# Side-chain substitutions in a minibinder against a pentatricopeptide repeat protein

A tyrosine stands out on one helix of the target, offering a broad aromatic ring for a binder to lean against. The target is a pentatricopeptide repeat-containing protein from malvids, and the sequence shown may be a single domain of it.

Target sequence: MVSRGCKPDSECYFTLIYYLCKGGDFETALSVCKESMEKNWVPSFGIMKSLVNGLAKASKVEEAKELIKQVKEKFSRNVELWNEVEAALPQ

The starting design is a 91-residue minibinder: SSSAAFLNFMKRVSKRLASKFESGEVPSIRFFIRQLKALLRMIRYAADELADDDDDEAVRIRREYRRLIRKTERLLRRAEALLKRMENDDN

Here is the predicted structure of the unmutated complex.
């Protein structure tokens, strides 16, 4: 169905993820982020890094690593930067 | 359908935000308000995409979106009232 503004939802997704991260709700932010990526929309590297680091701080390091893996596999952007972020994660 | 799946996803996110508000697990009410506003934009857009669809399923889903919008708007108004009280206490 054609909408009045194709993909205004991507900005809404990114805004929601951004503020969920700023509010410390990394579990919900991860859920919204996965839904966004299923639509082939990846948030900016800055938002994604904030989510990854937030997950790690919340003792969800394996989820952070899995997210990095998913974004590298699905999107070919910032791979070198993602390798650096992954290397910096605990254990 | 994809519309039904998206509705269910939006219902889950709205329910999680409502639960956090009721339990007091909202570290920043300002960021929470932004979360709710972003969520409402997504829900309203999805509902609007079905506005001219006469299919029985589309009509049912649109009614569910309207119900979800009203529920989420009530939560937003409660969060805004809380922020106003907090700002008055800071003066």
């Amino acid at each position: 169905m054609v909408s009045r503004g194709c993909k205004p939802d991507s900005e809404c997704y990114f805004t929601l993820i951004y503020y969920l991260c700023k509010g410390g709700d990394f579990e919900t932010a991860l859920s919204v982020c996965k839904e966004s990526m299923e639509k082939n929309w990846v948030p900016s590297f800055g938002i994604m890094k904030s989510l990854v680091n937030g997950l790690a701080k919340a003792s969800k390091v394996e989820e952070a690593k899995e997210l990095i893996k998913q974004v590298k596999e699905k999107f070919s952007r910032n791979v070198e930067l993602w390798n650096e972020v992954e290397a910096a994660l605990p254990q | 359908s994809s519309s039904a799946a998206f509705l269910n996803f939006m219902k889950r996110v709205s329910k999680r935000l409502a639960s956090k508000f009721e339990s007091g697990e909202v570290p920043s009410i300002r960021f929470f308000i932004r979360q709710l506003k972003a969520l409402l934009r997504m829900i309203r857009y999805a509902a609007d995409e079905l506005a001219d669809d006469d299919d029985d399923e589309a009509v049912r889903i649109r009614r569910e979106y309207r119900r979800l919008i009203r529920k989420t708007e009530r939560l937003l108004r409660r969060a805004e009232a809380l922020l106003k009280r907090m700002e008055n206490d800071d003066n």

All structures and binding outcomes described here come from computation, and none has been measured. At the start, the binder uses its second helix: Q35 rests on that tyrosine, target Y19, while R41 meets target C12, M42 meets target C12 and L16, and Y45 lies against target P8. Each trial alters the parent, meaning the best design so far, and is compared with it.

1. K20->R/R34->Q is predicted to strengthen binding greatly. Neither original residue holds a steady contact. Now R20, in helix 1, forms a salt bridge with target D25, and Q34, in helix 2, lies against target Y19. Binder F9 also reaches target S31. Arginine suits a carboxylate and an amide can rest on an aromatic ring, but this trial cannot divide the credit. Both substitutions are carried forward.

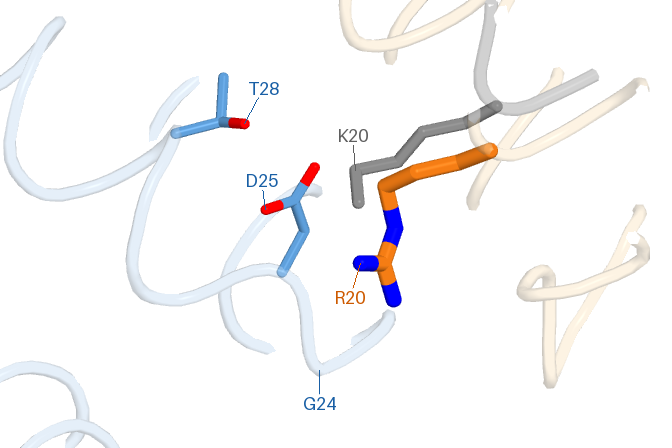
K20->R beside target G24, D25 and T28, with the old side chain in gray, the new one in orange and target residues in blue. Here and below, any dashes link polar atoms that lie close in one sampled model; some don't hold up in repeat predictions, and the text doesn't count them.

2. With R20->M/L39->S, predicted affinity falls sharply. Methionine cannot keep the salt bridge to target D25, and serine replaces a helix 2 leucine that only grazes target L16 but may support the binder's fold. The variant cannot be placed reliably on the target, and either substitution could be responsible.

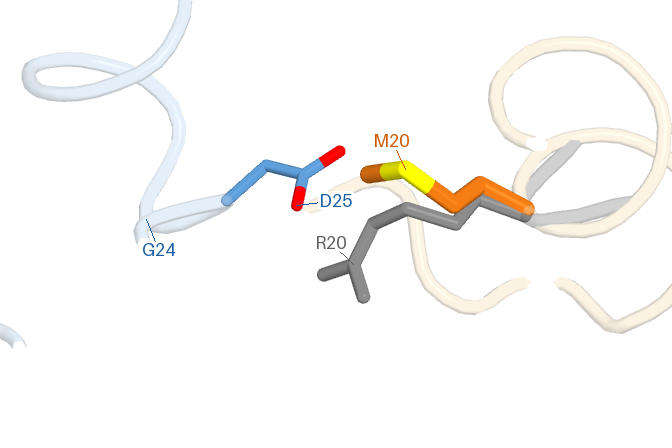
R20->M near target G24 and D25, with the variant overlaid on the parent's pose.

3. S28->A is predicted to be strongly deleterious. This loop serine has no lasting contact with the target, yet without it the binding arrangement becomes uncertain. The contacts do not explain the result, although the hydroxyl might help shape the loop.

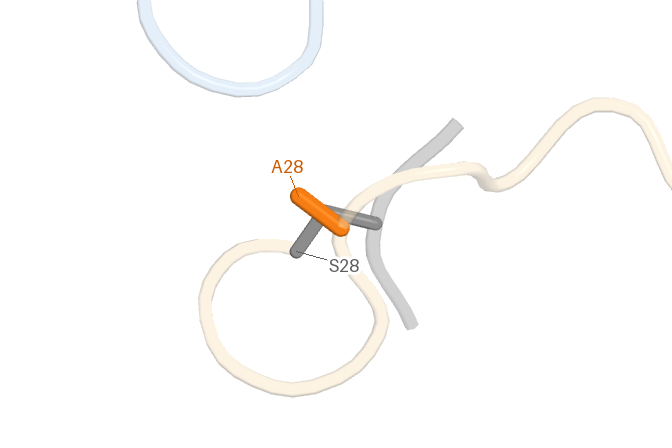
S28->A, with no target residue near enough to be drawn.

4. Predicted binding is much reduced by Q35->A. The glutamine hydrogen-bonds to the backbone of target Y19 and touches target Y19 and L20, whereas alanine keeps only the packing against Y19. The binder also shifts: its R20 trades the D25 salt bridge for a hydrogen bond to the backbone of target G23, and its F31 leaves target K22. New contacts from binder R16 and L17 apparently fail to compensate, so the cost may lie in the wider rearrangement.

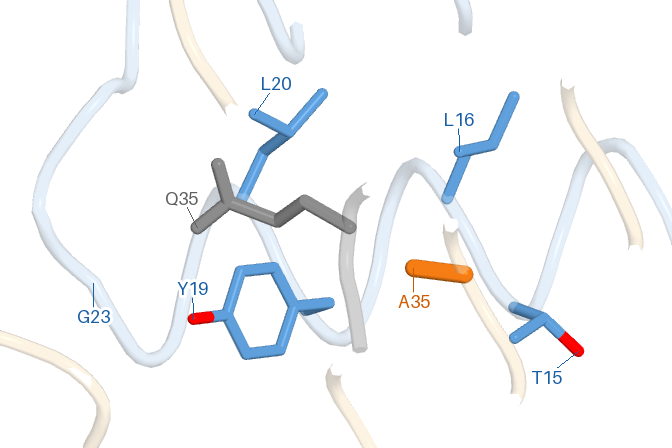
Q35->A among target T15, L16, Y19, L20 and G23.

5. F6->Y is predicted to weaken binding considerably. In helix 1, the phenylalanine just brushes target Y13 and E35. The added hydroxyl hydrogen-bonds to Y13, while binder F31 loses contact with target G23. A new hydrogen bond need not repay the cost of stripping water from a polar group, which may be the difficulty here.

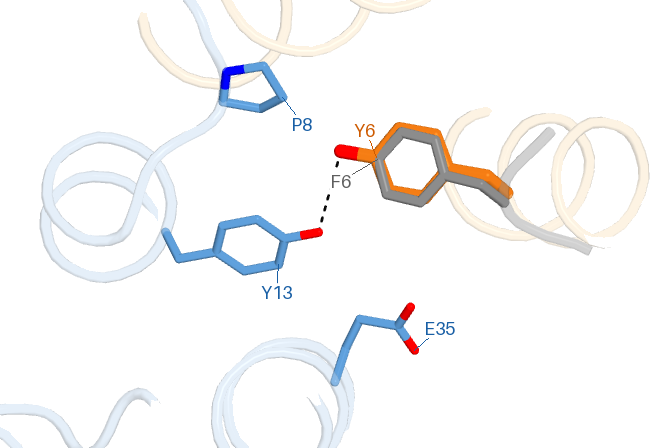
F6->Y with target P8, Y13 and E35.

6. Predicted affinity rises with Y45->G. The tyrosine lies against K7 and P8 in a target loop, which glycine scarcely reaches, and binder F6 now settles against P8. Removing the large ring may let the binder sit more comfortably by this loop. This variant becomes the parent.

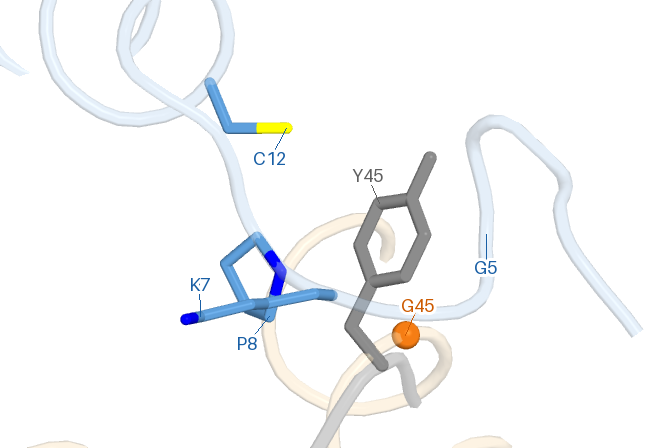
Y45->G beside target G5, K7, P8 and C12.

7. A38->V is predicted to be beneficial. On helix 2, alanine contacts target T15 and L16. Valine keeps both and extends to target Y19, although binder M42 loses its contact with L16. The branched hydrophobic side chain probably fills this space more completely, and it is carried forward.

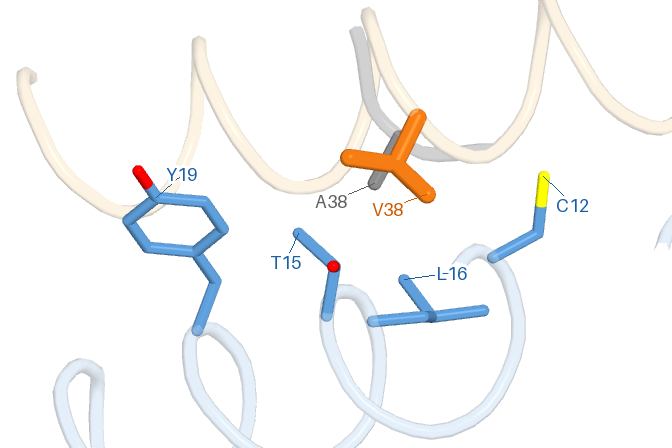
A38->V facing target C12, T15, L16 and Y19.

8. After F31->D, predicted binding is greatly reduced. The helix 2 phenylalanine lies across target Y19 and K22. Aspartate forms a salt bridge with K22 but gives up Y19, and binder V38 loses Y19 too. An exposed charge pair seems a poor exchange for nonpolar packing around the tyrosine.

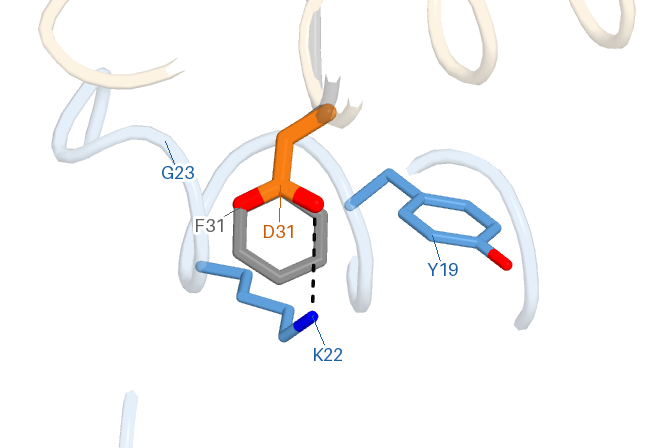
F31->D next to target Y19, K22 and G23.

9. R16->L is predicted to weaken binding severely. In the parent, this helix 1 arginine lies along target E27 and T28 and forms a salt bridge with E27. Leucine has neither its reach nor its charge, which may be why no dependable bound arrangement emerges.

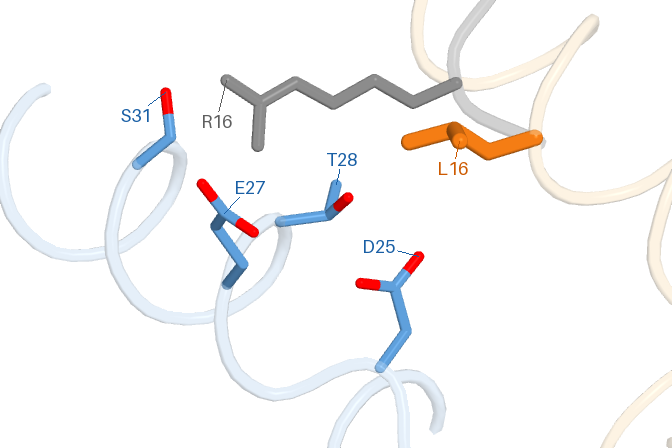
R16->L with target D25, E27, T28 and S31.

10. G45->L leaves predicted binding essentially unchanged. Glycine only skims target G5 and C6 in the current parent, while leucine reaches target P8. The position apparently has room for a moderately large side chain but gains little from it, so G45 stays.

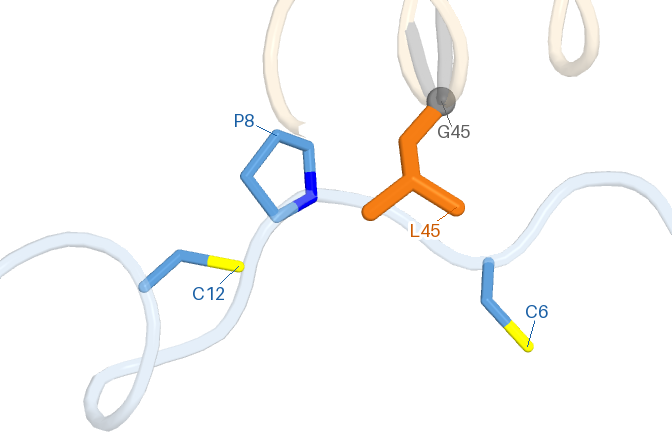
G45->L near target C6, P8 and C12.

11. Predicted affinity falls steeply with R16->Y. Tyrosine is large and can hydrogen-bond, but it cannot replace the salt bridge to target E27, and the binder's placement is again uncertain. Taken with the leucine result, this suggests that position 16 needs positive charge more than bulk.

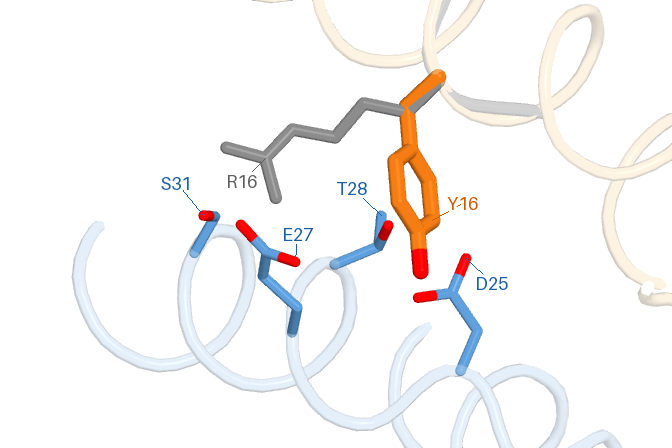
R16->Y near target D25, E27, T28 and S31, with the variant overlaid on the parent's pose.

12. E49->A is predicted to be neutral. The helix 2 glutamate rests against target K7, whereas alanine makes no persistent contact, and binder F6 picks up target Y13. The K7 contact appears dispensable, or its loss is offset. The parent keeps E49.

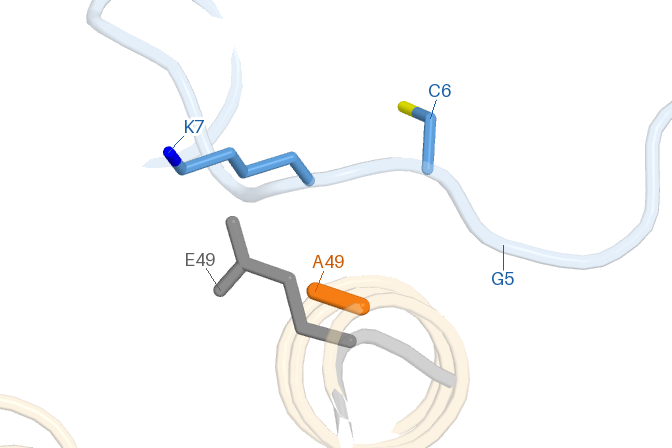
E49->A beside target G5, C6 and K7.

13. With G45->S, predicted affinity stays about level. Serine hydrogen-bonds to the backbone of target C6 and touches target K7 and P8, where glycine hardly meets the loop. As with leucine, extra contact brings no evident gain, and the substitution is not kept.

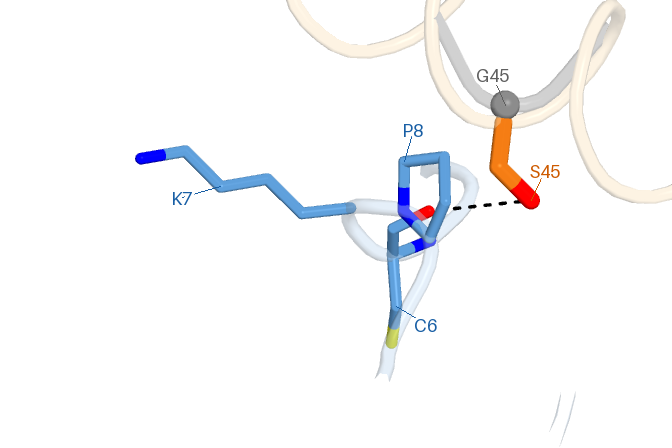
G45->S alongside target C6, K7 and P8.

14. Q35->A, now made in a parent carrying V38 and G45, is predicted to be neutral. Alanine loses the hydrogen bond and packing with target Y19 but keeps target L20, and binder M42 regains target L16. Unlike in trial 4, the salt bridge from binder R20 survives. The intervening substitutions may hold the binder in place well enough to make the glutamine less important. Q35 is retained.

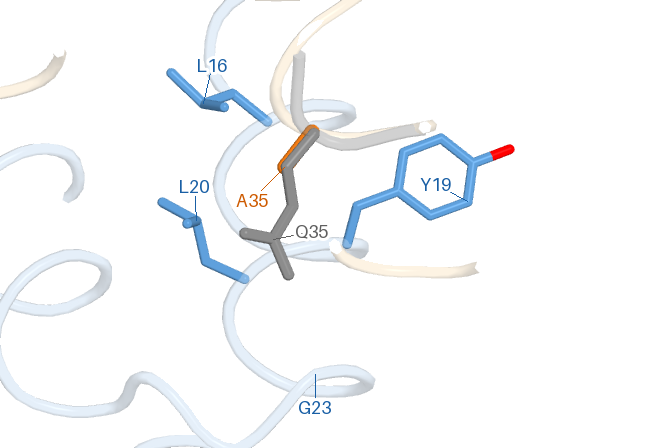
Q35->A with target L16, Y19, L20 and G23.

15. R20->D is predicted to be highly deleterious. It removes the salt bridge and puts a negative charge at the position facing target D25. No reliable complex is modelled, plausibly because attraction has turned into repulsion.

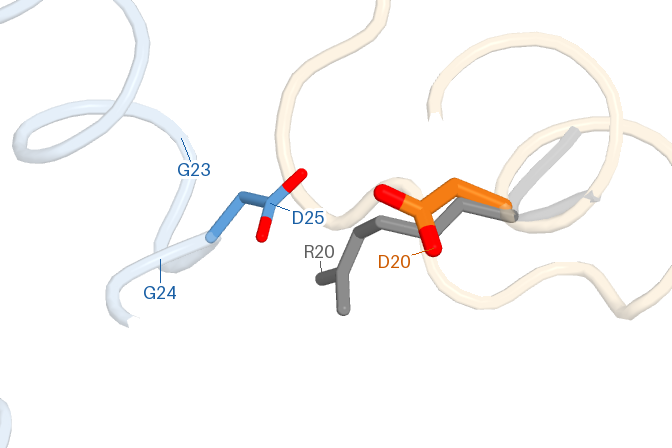
R20->D near target G23, G24 and D25, with the variant overlaid on the parent's pose.

16. For R20->Y/Q35->M, predicted binding is sharply reduced. Tyrosine cannot pair by charge with target D25, methionine cannot donate the hydrogen bond to the backbone of target Y19, and the pose becomes uncertain. The effects cannot be separated, though the result agrees with the other trials that remove R20.

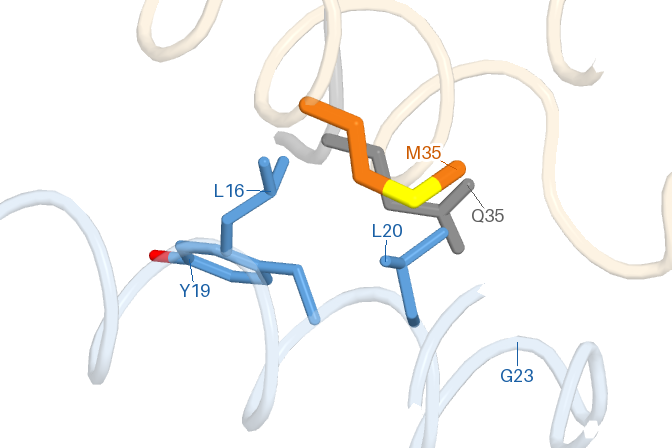
Q35->M among target L16, Y19, L20 and G23.

17. F9->V/D48->L brings a large fall in predicted affinity. In helix 1, F9 spans target Y13, V32 and E35, while D48 in helix 2 only grazes target R4 and G5. The variant has no trustworthy placement. Losing the ring is the more obvious suspect, but neither substitution is tested alone.

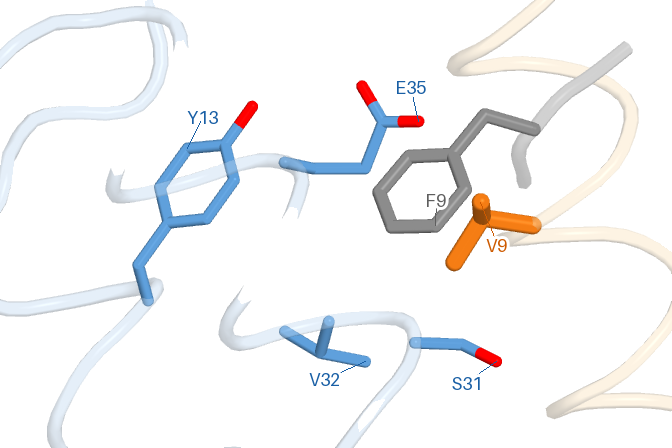
F9->V facing target Y13, S31, V32 and E35.

The best design overall is the parent made in trial 7. It carries K20->R/R34->Q/A38->V/Y45->G, its interface is modelled with confidence, and its predicted binding is greatly improved over the start.

Final sequence: SSSAAFLNFMKRVSKRLASRFESGEVPSIRFFIQQLKVLLRMIRGAADELADDDDDEAVRIRREYRRLIRKTERLLRRAEALLKRMENDDN

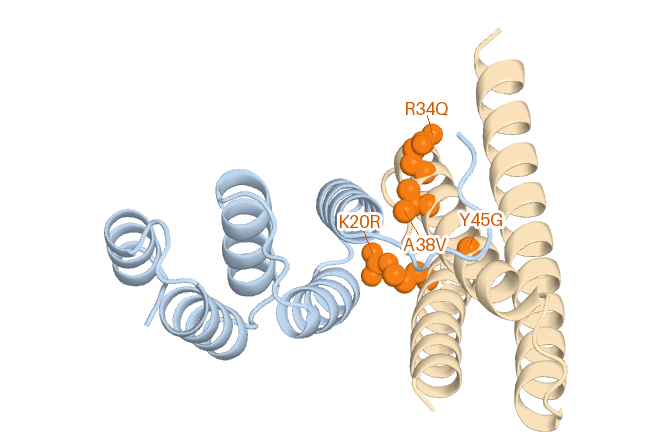
The whole final complex, with the target in pale blue, the binder in pale orange and the side chains that differ from the start as orange spheres.

The predictions favor a binder that surrounds target Y19 with close packing from helix 2: an aromatic ring at 31, a small branched hydrophobic residue at 38, and glutamines at 34 and 35. The contribution of Q34 is not isolated, and the need for Q35 depends on the rest of the design. From helix 1, they favor arginines at 16 and 20, paired with target E27 and D25. Nonpolar side chains complete the modelled interface, with F9 against target Y13, V32 and E35, F6 against target P8, and M42 against target P8, C12 and Y13.

Near the target loop around K7, the predictions are more permissive: glycine, serine and leucine serve about equally at binder position 45, and alanine is tolerated at 49. They argue against tyrosine at binder positions 6 and 45, against replacing either arginine, against trading the ring at 31 for an acidic group, and against alanine in place of the loop serine at 28. Overall, they favor keeping the packing around target Y19 and the salt bridges to its acidic neighbors over adding isolated polar contacts elsewhere.